Student: The target is methylated-DNA--protein-cysteine methyltransferase from Jannaschia, possibly just one domain of it: MITFAPIETVIGPVLIAGRDGEITHLRLPGDDGPPRADADWLEAPAIWKDAEDRVHAILAGSDRDVPPLAPEGSQFQLRIWKALRAIPRGETRSYAQIARAVGRPGGTQAVGQANGRNPIPLLIPCHRVIAADGSLGGFSGSLTIKRRLLEMEGAWQPRLI

The starting design is a 63-residue minibinder: MTEAEKEALLDDLFDRMYSAYQAALDEIERDGSLGGITKRELNALFNDMLALFEEFEAELRAQ

Here is the predicted structure of the unmutated complex.
């Protein structure tokens, strides 16, 4: 049984969901409004109070512990998402850099696809992966949110040369 | 085969394998299953295919 909590944050409404004390999903606001829970999820915000507090702290720039995460995916997706967690706040990586980090240096397309299917954006920081030319590239949420997260983190600088 | 040709082959095969997996996953999320296969079962199948692909990689690179 997945339970969920809606959270009001500085980037708008967010939804976290999980089971057994571990987060399995985080949903960001989109162009069509606030995130939705799946029909078979049960709203239980009291379960997720500690995780909510950590989400607020992470958005505020704290280096506090990420809550326990249990994303579901193939081994390849899990390798990609693990590599994303290693990107420090304030830094970015290219898709090619992630591909090399997971042992598939020619696998940039698959990396982009796995990055876009990240079920726990923000906490698994898929927004920190950008195109080699410095453009935002793809994202599991809106590009407005990706840009805002990068700006809040001090990780996005326009090219000056 | 040159080393560059081996790597190009491996990259193409992996991209095709993962793209097929991605399409199947999209179908399951839209419809709840794919011919009776769940997301958990699809992930297990892909993990087996990945293991086989990695054995093939090792054999090809050893030549």

How does it sit?

Tutor: Two binder helices lie against the target. On helix 1, Phe14 and Tyr18 pack against target Phe76 and Ala110, Tyr21 meets target Ser74 and Gln77, and Asp26 and Glu29 pair with target Arg117. Helix 2 runs along target Gly73 through Phe76, with Glu54 and Glu57 forming salt bridges to target Arg79 and Arg104, respectively. Every structure and outcome here is a computational prediction, not a laboratory measurement.

Student: What happens with p.Asp15Asn, on helix 1?

Tutor: It ranks better and becomes the incumbent. Asp15 only grazes the target around Gly106, whereas Asn15 hydrogen-bonds to that glycine's backbone. An amide can donate a hydrogen bond where a carboxylate cannot, which plausibly explains the gain. Elsewhere, binder Arg40 gains a salt bridge to target Glu72, while binder Tyr18 loses its hydrogen bond to target Gln77.

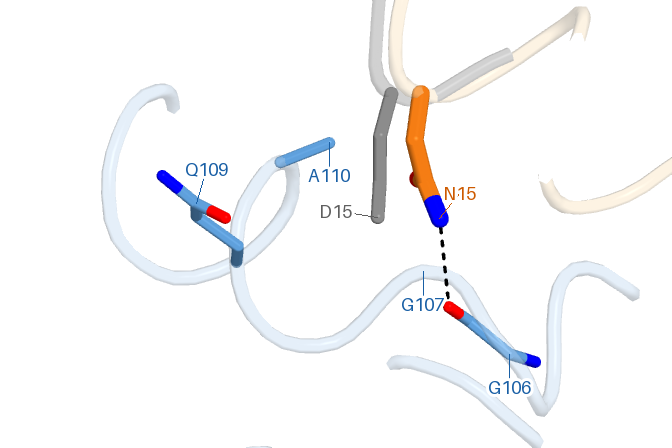
Binder p.Asp15Asn beside target Gly106, Gly107, Gln109 and Ala110, with the old side chain gray, the new one orange and target residues blue. Throughout, dashed lines are the polar contacts of just the one model drawn; the text counts only contacts that most of the models share.

Student: What about p.Tyr18Phe?

Tutor: The ranking is essentially unchanged, so the incumbent stays. Both rings pack against target Phe76, Ala110 and Gln113, suggesting that the hydroxyl adds little here.

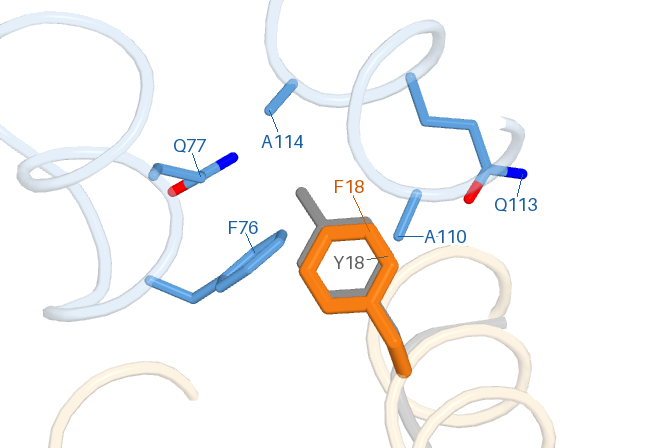
Binder p.Tyr18Phe with target Phe76, Gln77, Ala110, Gln113 and Ala114.

Student: And p.Tyr21Ala?

Tutor: That ranks far worse. Tyr21 both packs against and hydrogen-bonds to target Ser74 and Gln77, and with alanine the binder has no reliable predicted placement. A methyl group presumably cannot fill the ring's space.

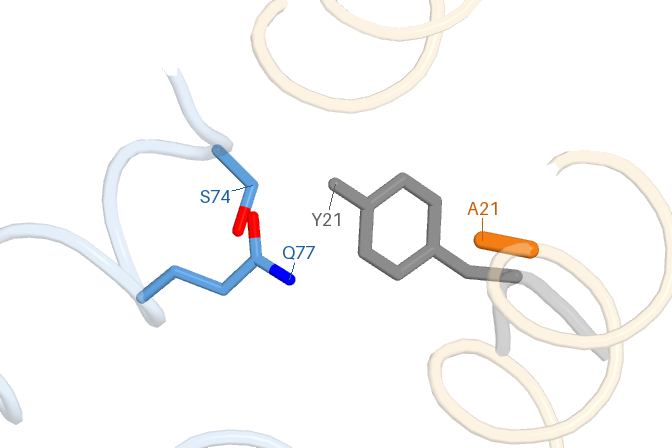
Binder p.Tyr21Ala with target Ser74 and Gln77.

Student: How does p.Phe14Glu fare?

Tutor: It is computed to be strongly unfavorable. Phe14 lies against target Phe76 and Arg104, while the glutamate variant yields no trustworthy arrangement. Despite the nearby arginine, putting a charge against an aromatic surface is probably costly.

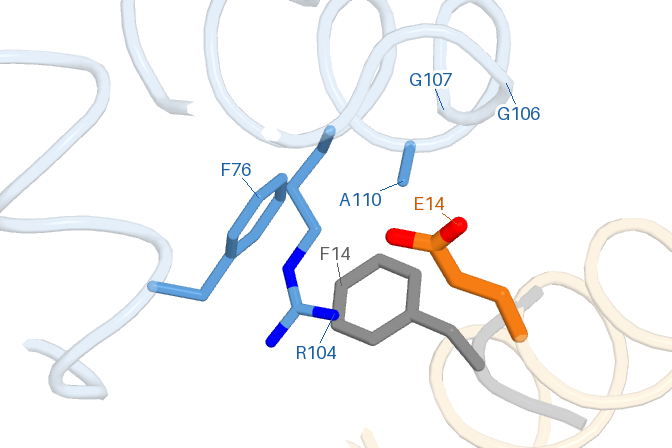
Binder p.Phe14Glu with target Phe76, Arg104, Gly106, Gly107 and Ala110.

Student: What does p.Asp11Glu/p.Phe53Ser do?

Tutor: The pair ranks much lower. Glu11 touches target Gly106 as aspartate does, but Ser53, on helix 2, loses the ring's packing against target Arg104. Aromatic rings sit well against arginine, so that loss is the likelier cause, though neither change is tested alone.

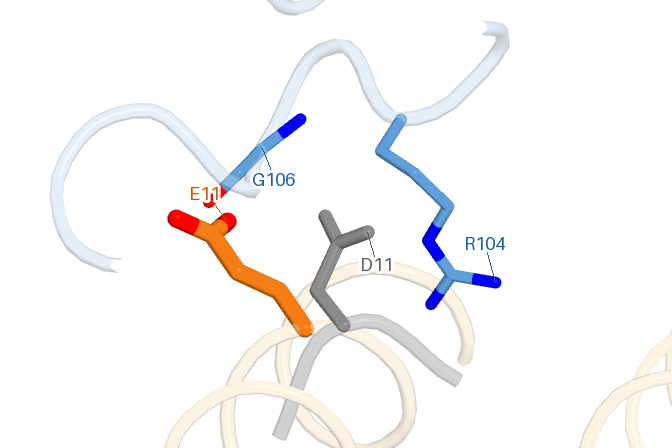
Binder p.Asp11Glu with target Arg104 and Gly106.

Student: How about p.Glu54Asp?

Tutor: It is predicted to weaken binding greatly. Glu54 forms a salt bridge with target Arg79, whereas Asp54 merely brushes target Arg104. Binder Arg40 also loses its bridge to target Glu72. The charge is the same, so being one carbon shorter seems to be the problem.

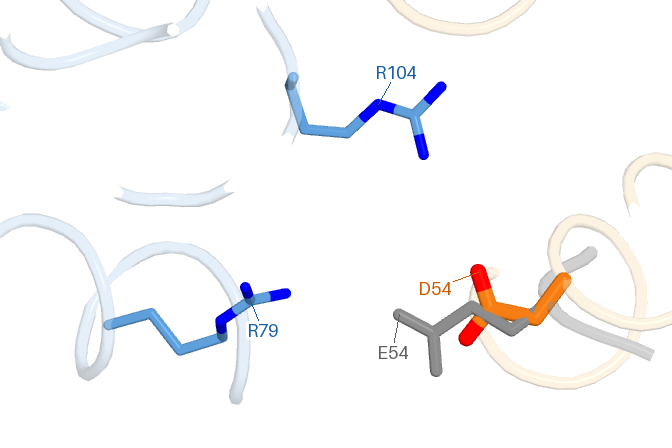
Binder p.Glu54Asp with target Arg79 and Arg104.

Student: What comes of p.Leu10Ile/p.Leu25Asn/p.Glu29Arg/p.Phe46Met?

Tutor: This round ranks far lower. Target Arg117 loses both the packing from binder Leu25 and the salt bridge from Glu29, and an arginine at 29 could repel it. Ile10 stays marginal, and Met46 still rests on target Ser74. The losses around Arg117 are a plausible cause, but the changes cannot be separated.

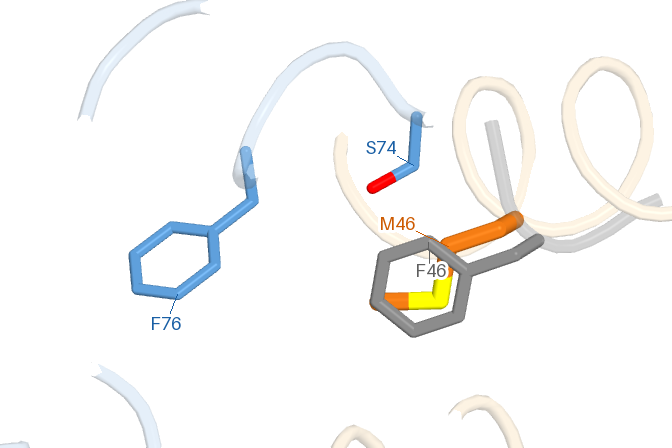
Binder p.Phe46Met with target Ser74 and Phe76.

Student: And p.Asn43Gln/p.Phe46Met, both on helix 2?

Tutor: They rank worse. Asn43 packs against target Gly73 and Ser74, but the longer Gln43 keeps only Gly73. Met46 retains its contact with Ser74, while binder Tyr21 loses its hydrogen bond there. Either change may disturb the fit around this target loop.

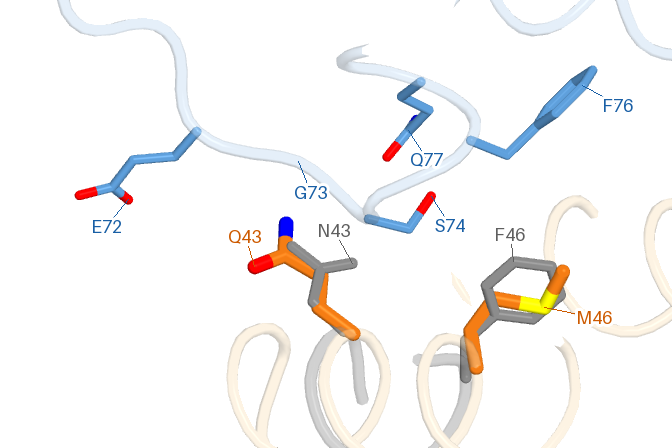
Binder p.Asn43Gln/p.Phe46Met with target Glu72, Gly73, Ser74, Phe76 and Gln77.

Student: What about p.Leu10Asn/p.Arg40Gln/p.Leu50Phe/p.Phe53Ala?

Tutor: The set is computed to be highly unfavorable. Phe50 packs against target Gln75, Phe76 and Arg79, which leucine only skims. However, Gln40 gives up the bridge to target Glu72, and Ala53 leaves target Arg104. Asn10 remains peripheral, though it could loosen the binder's own packing. The added contact evidently fails to rescue the combination.

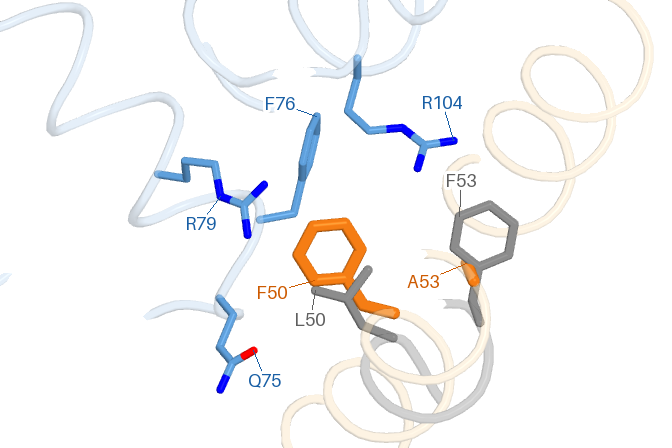
Binder p.Leu50Phe/p.Phe53Ala with target Gln75, Phe76, Arg79 and Arg104.

Student: How does p.Glu54Gly/p.Glu57Arg turn out?

Tutor: It ranks far worse, with no dependable placement on the target. The changes remove the acids that pair with target Arg79 and Arg104. Arginine would bring like charges together, and glycine tends to destabilize helices, so both may contribute.

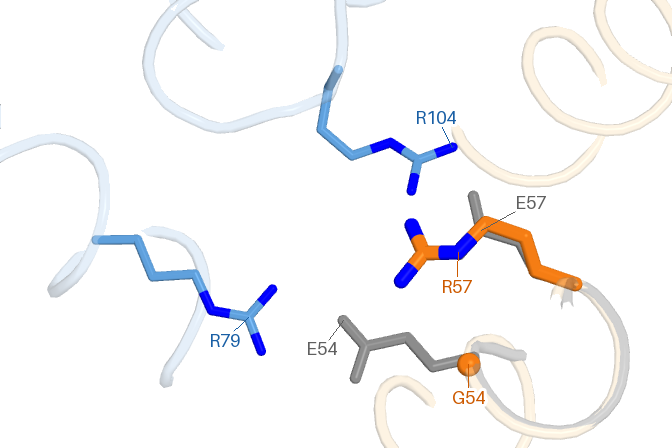
Binder p.Glu54Gly/p.Glu57Arg, laid onto the earlier design's pose, with target Arg79 and Arg104.

Student: And p.Tyr21Ser/p.Leu25Asp/p.Arg40Ser/p.Phe46Asn?

Tutor: Together they are predicted to weaken binding sharply. Ser21 loses the hold on target Ser74 and Gln77, Asn46 hardly reaches Ser74, and Ser40 only brushes target Glu72. Asp25 gains a bridge to target Arg117, but binder Glu29 loses its own. The result fits the earlier cost of shrinking Tyr21, without isolating it.

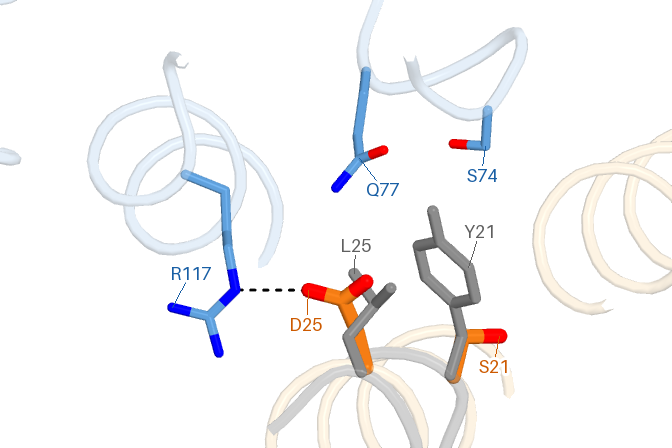
Binder p.Tyr21Ser/p.Leu25Asp with target Ser74, Gln77 and Arg117.

Student: What happens with p.Ser33Thr/p.Asn47Asp?

Tutor: This ranks higher, and both changes enter the incumbent. Asp47, on helix 2, keeps asparagine's packing and hydrogen bond to the backbone of target Gln75, and adds contact with target Ser74. A carboxylate is a good acceptor for a backbone NH, which may help. Binder Phe14 also regains its initial contact with target Ala110. Thr33 sits in a loop without steady target contact, but its share of the gain is unknown.

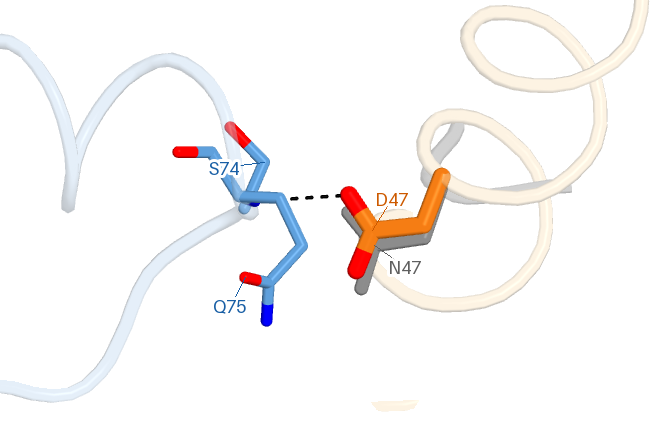
Binder p.Asn47Asp with target Ser74 and Gln75.

Student: What does p.Asp11Trp do?

Tutor: It ranks lower than the new incumbent. Asp11 lightly touches target Arg104 and Gly106, while tryptophan packs against both and Pro105. Binder Phe46, though, loses target Ser74. The contacts do not clearly explain the drop; perhaps the bulky ring shifts the binder.

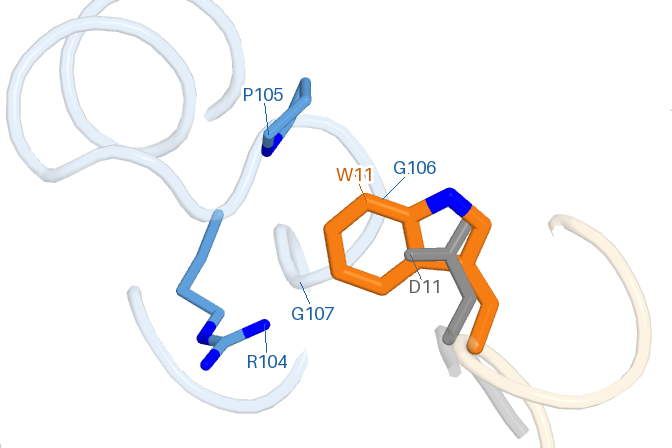
Binder p.Asp11Trp with target Arg104, Pro105, Gly106 and Gly107.

Student: How about p.Phe14Leu/p.Leu25Met/p.Glu29Ser/p.Asn43Val?

Tutor: That ranks much worse. Leu14 keeps target Phe76 and Arg104 but misses Ala110, Met25 and Ser29 both let go of target Arg117, and Val43 loses target Gly73. Binder Asn15 also loses its backbone hydrogen bond to target Gly106. The cost may be spread across the interface.

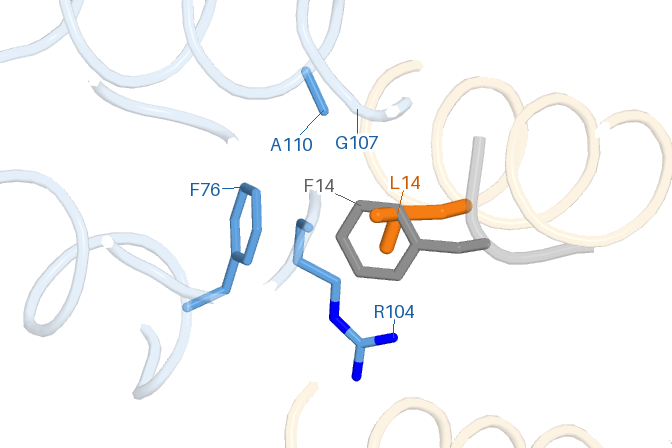
Binder p.Phe14Leu with target Phe76, Arg104, Gly107 and Ala110.

Student: And p.Phe14Met/p.Asn43Arg/p.Phe46Ala/p.Asp47Glu?

Tutor: The combination is computed to be very unfavorable, and no convincing complex emerges. It removes the rings resting on target Phe76 and Ser74 and lengthens side chains that fit against target Gly73 through Gln75. Lost packing and crowding are both possible, but there are no new contacts to judge by.

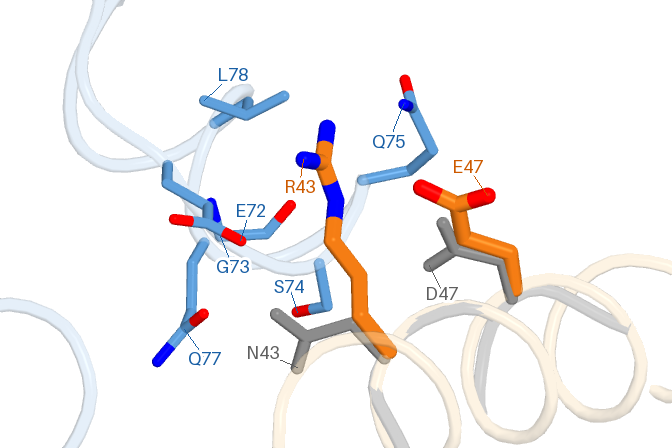
Binder p.Asn43Arg/p.Asp47Glu, laid onto the earlier design's pose, with target Glu72, Gly73, Ser74, Gln75, Gln77 and Leu78.

Student: What about p.Tyr21Phe/p.Glu29Asp?

Tutor: It ranks about level, so the incumbent stands. Phe21 gives up the hydrogen bonds to target Ser74 and Gln77 but still packs against both. Asp29 keeps the bridge to target Arg117, which also gains a hydrogen bond to binder Leu25's backbone. Unless the changes offset each other, the ring at 21 matters more than its hydroxyl.

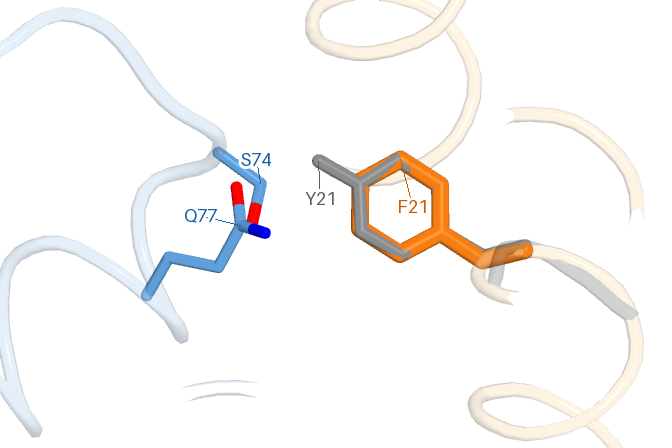
Binder p.Tyr21Phe with target Ser74 and Gln77.

Student: How does p.Arg16Gln/p.Glu29Asp/p.Met49Gln/p.Leu52Ala fare?

Tutor: It ranks better and takes over as the incumbent. Asp29 preserves the bridge to target Arg117, while positions 16, 49 and 52 have no steady target contact before or after. Binder Tyr18 even loses its packing on target Gln113, so the contacts leave the gain unexplained. Removing a positive charge might suit this arginine-rich site, but no single change can be credited.

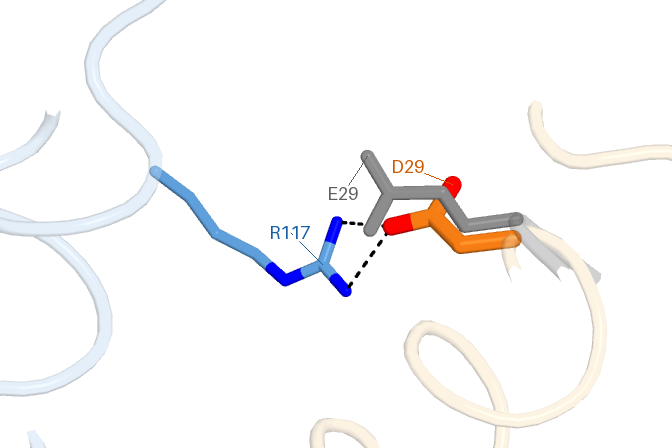
Binder p.Glu29Asp with target Arg117.

Student: And p.Gln22Met/p.Asp29Glu/p.Asn43Leu/p.Glu54Ser?

Tutor: This is predicted to weaken binding substantially. Met22 adds target Arg117 to its contact with Gln113, Leu43 adds target Glu72, and Glu29 keeps its bridge. But Ser54 loses target Arg79, and binder Arg40 no longer pairs with Glu72. Since shortening Glu54 alone is so costly, that change is the leading suspect.

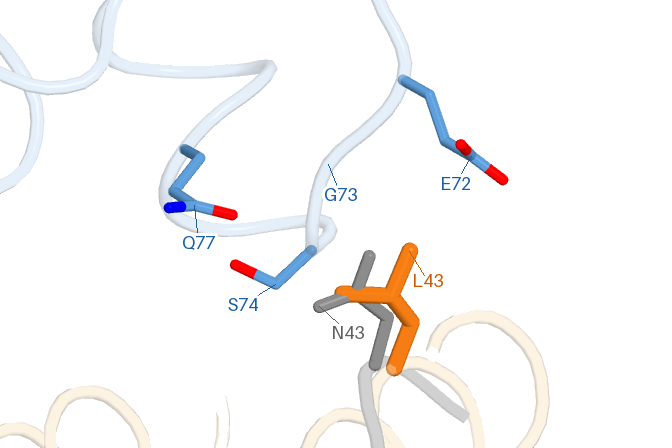
Binder p.Asn43Leu with target Glu72, Gly73, Ser74 and Gln77.

Student: Which design is best overall?

Tutor: The one carrying p.Asp15Asn/p.Arg16Gln/p.Glu29Asp/p.Ser33Thr/p.Asn47Asp/p.Met49Gln/p.Leu52Ala. It ranks far better than the start, and its interface is predicted with confidence. Its sequence is: MTEAEKEALLDDLFNQMYSAYQAALDEIDRDGTLGGITKRELNALFDDQLAAFEEFEAELRAQ

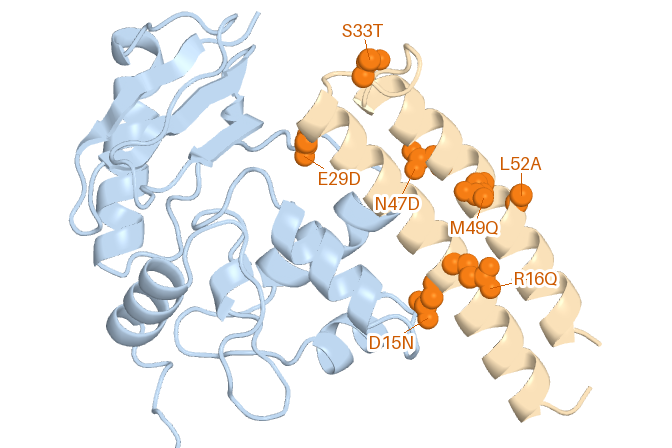
The whole final complex, with the target pale blue, the binder pale orange and side chains that differ from the start as orange spheres.

Student: So what does this target want from a binder?

Tutor: The predictions favor aromatic rings at binder positions 14 and 18 against target Phe76 and Ala110, and at 21 against target Ser74 and Gln77. Tyrosine or phenylalanine appears to serve at 18 and 21. They favor Asn15 for the backbone of target Gly106, and glutamate at 54, long enough to reach target Arg79.

With less certainty, because the changes come in groups, they favor either acid at 29 and Leu25 beside target Arg117, and Phe53 and Glu57 beside target Arg104. The same caution applies to Asn43, Phe46 and Asp47 along target Gly73 through Gln75.

They argue against shrinking the interface rings, putting an acid at 14, shortening Glu54, placing tryptophan at 11 and, more tentatively, facing the target's arginines with more arginine. Extra packing does not rescue any variant here that gives up an established ring or salt bridge.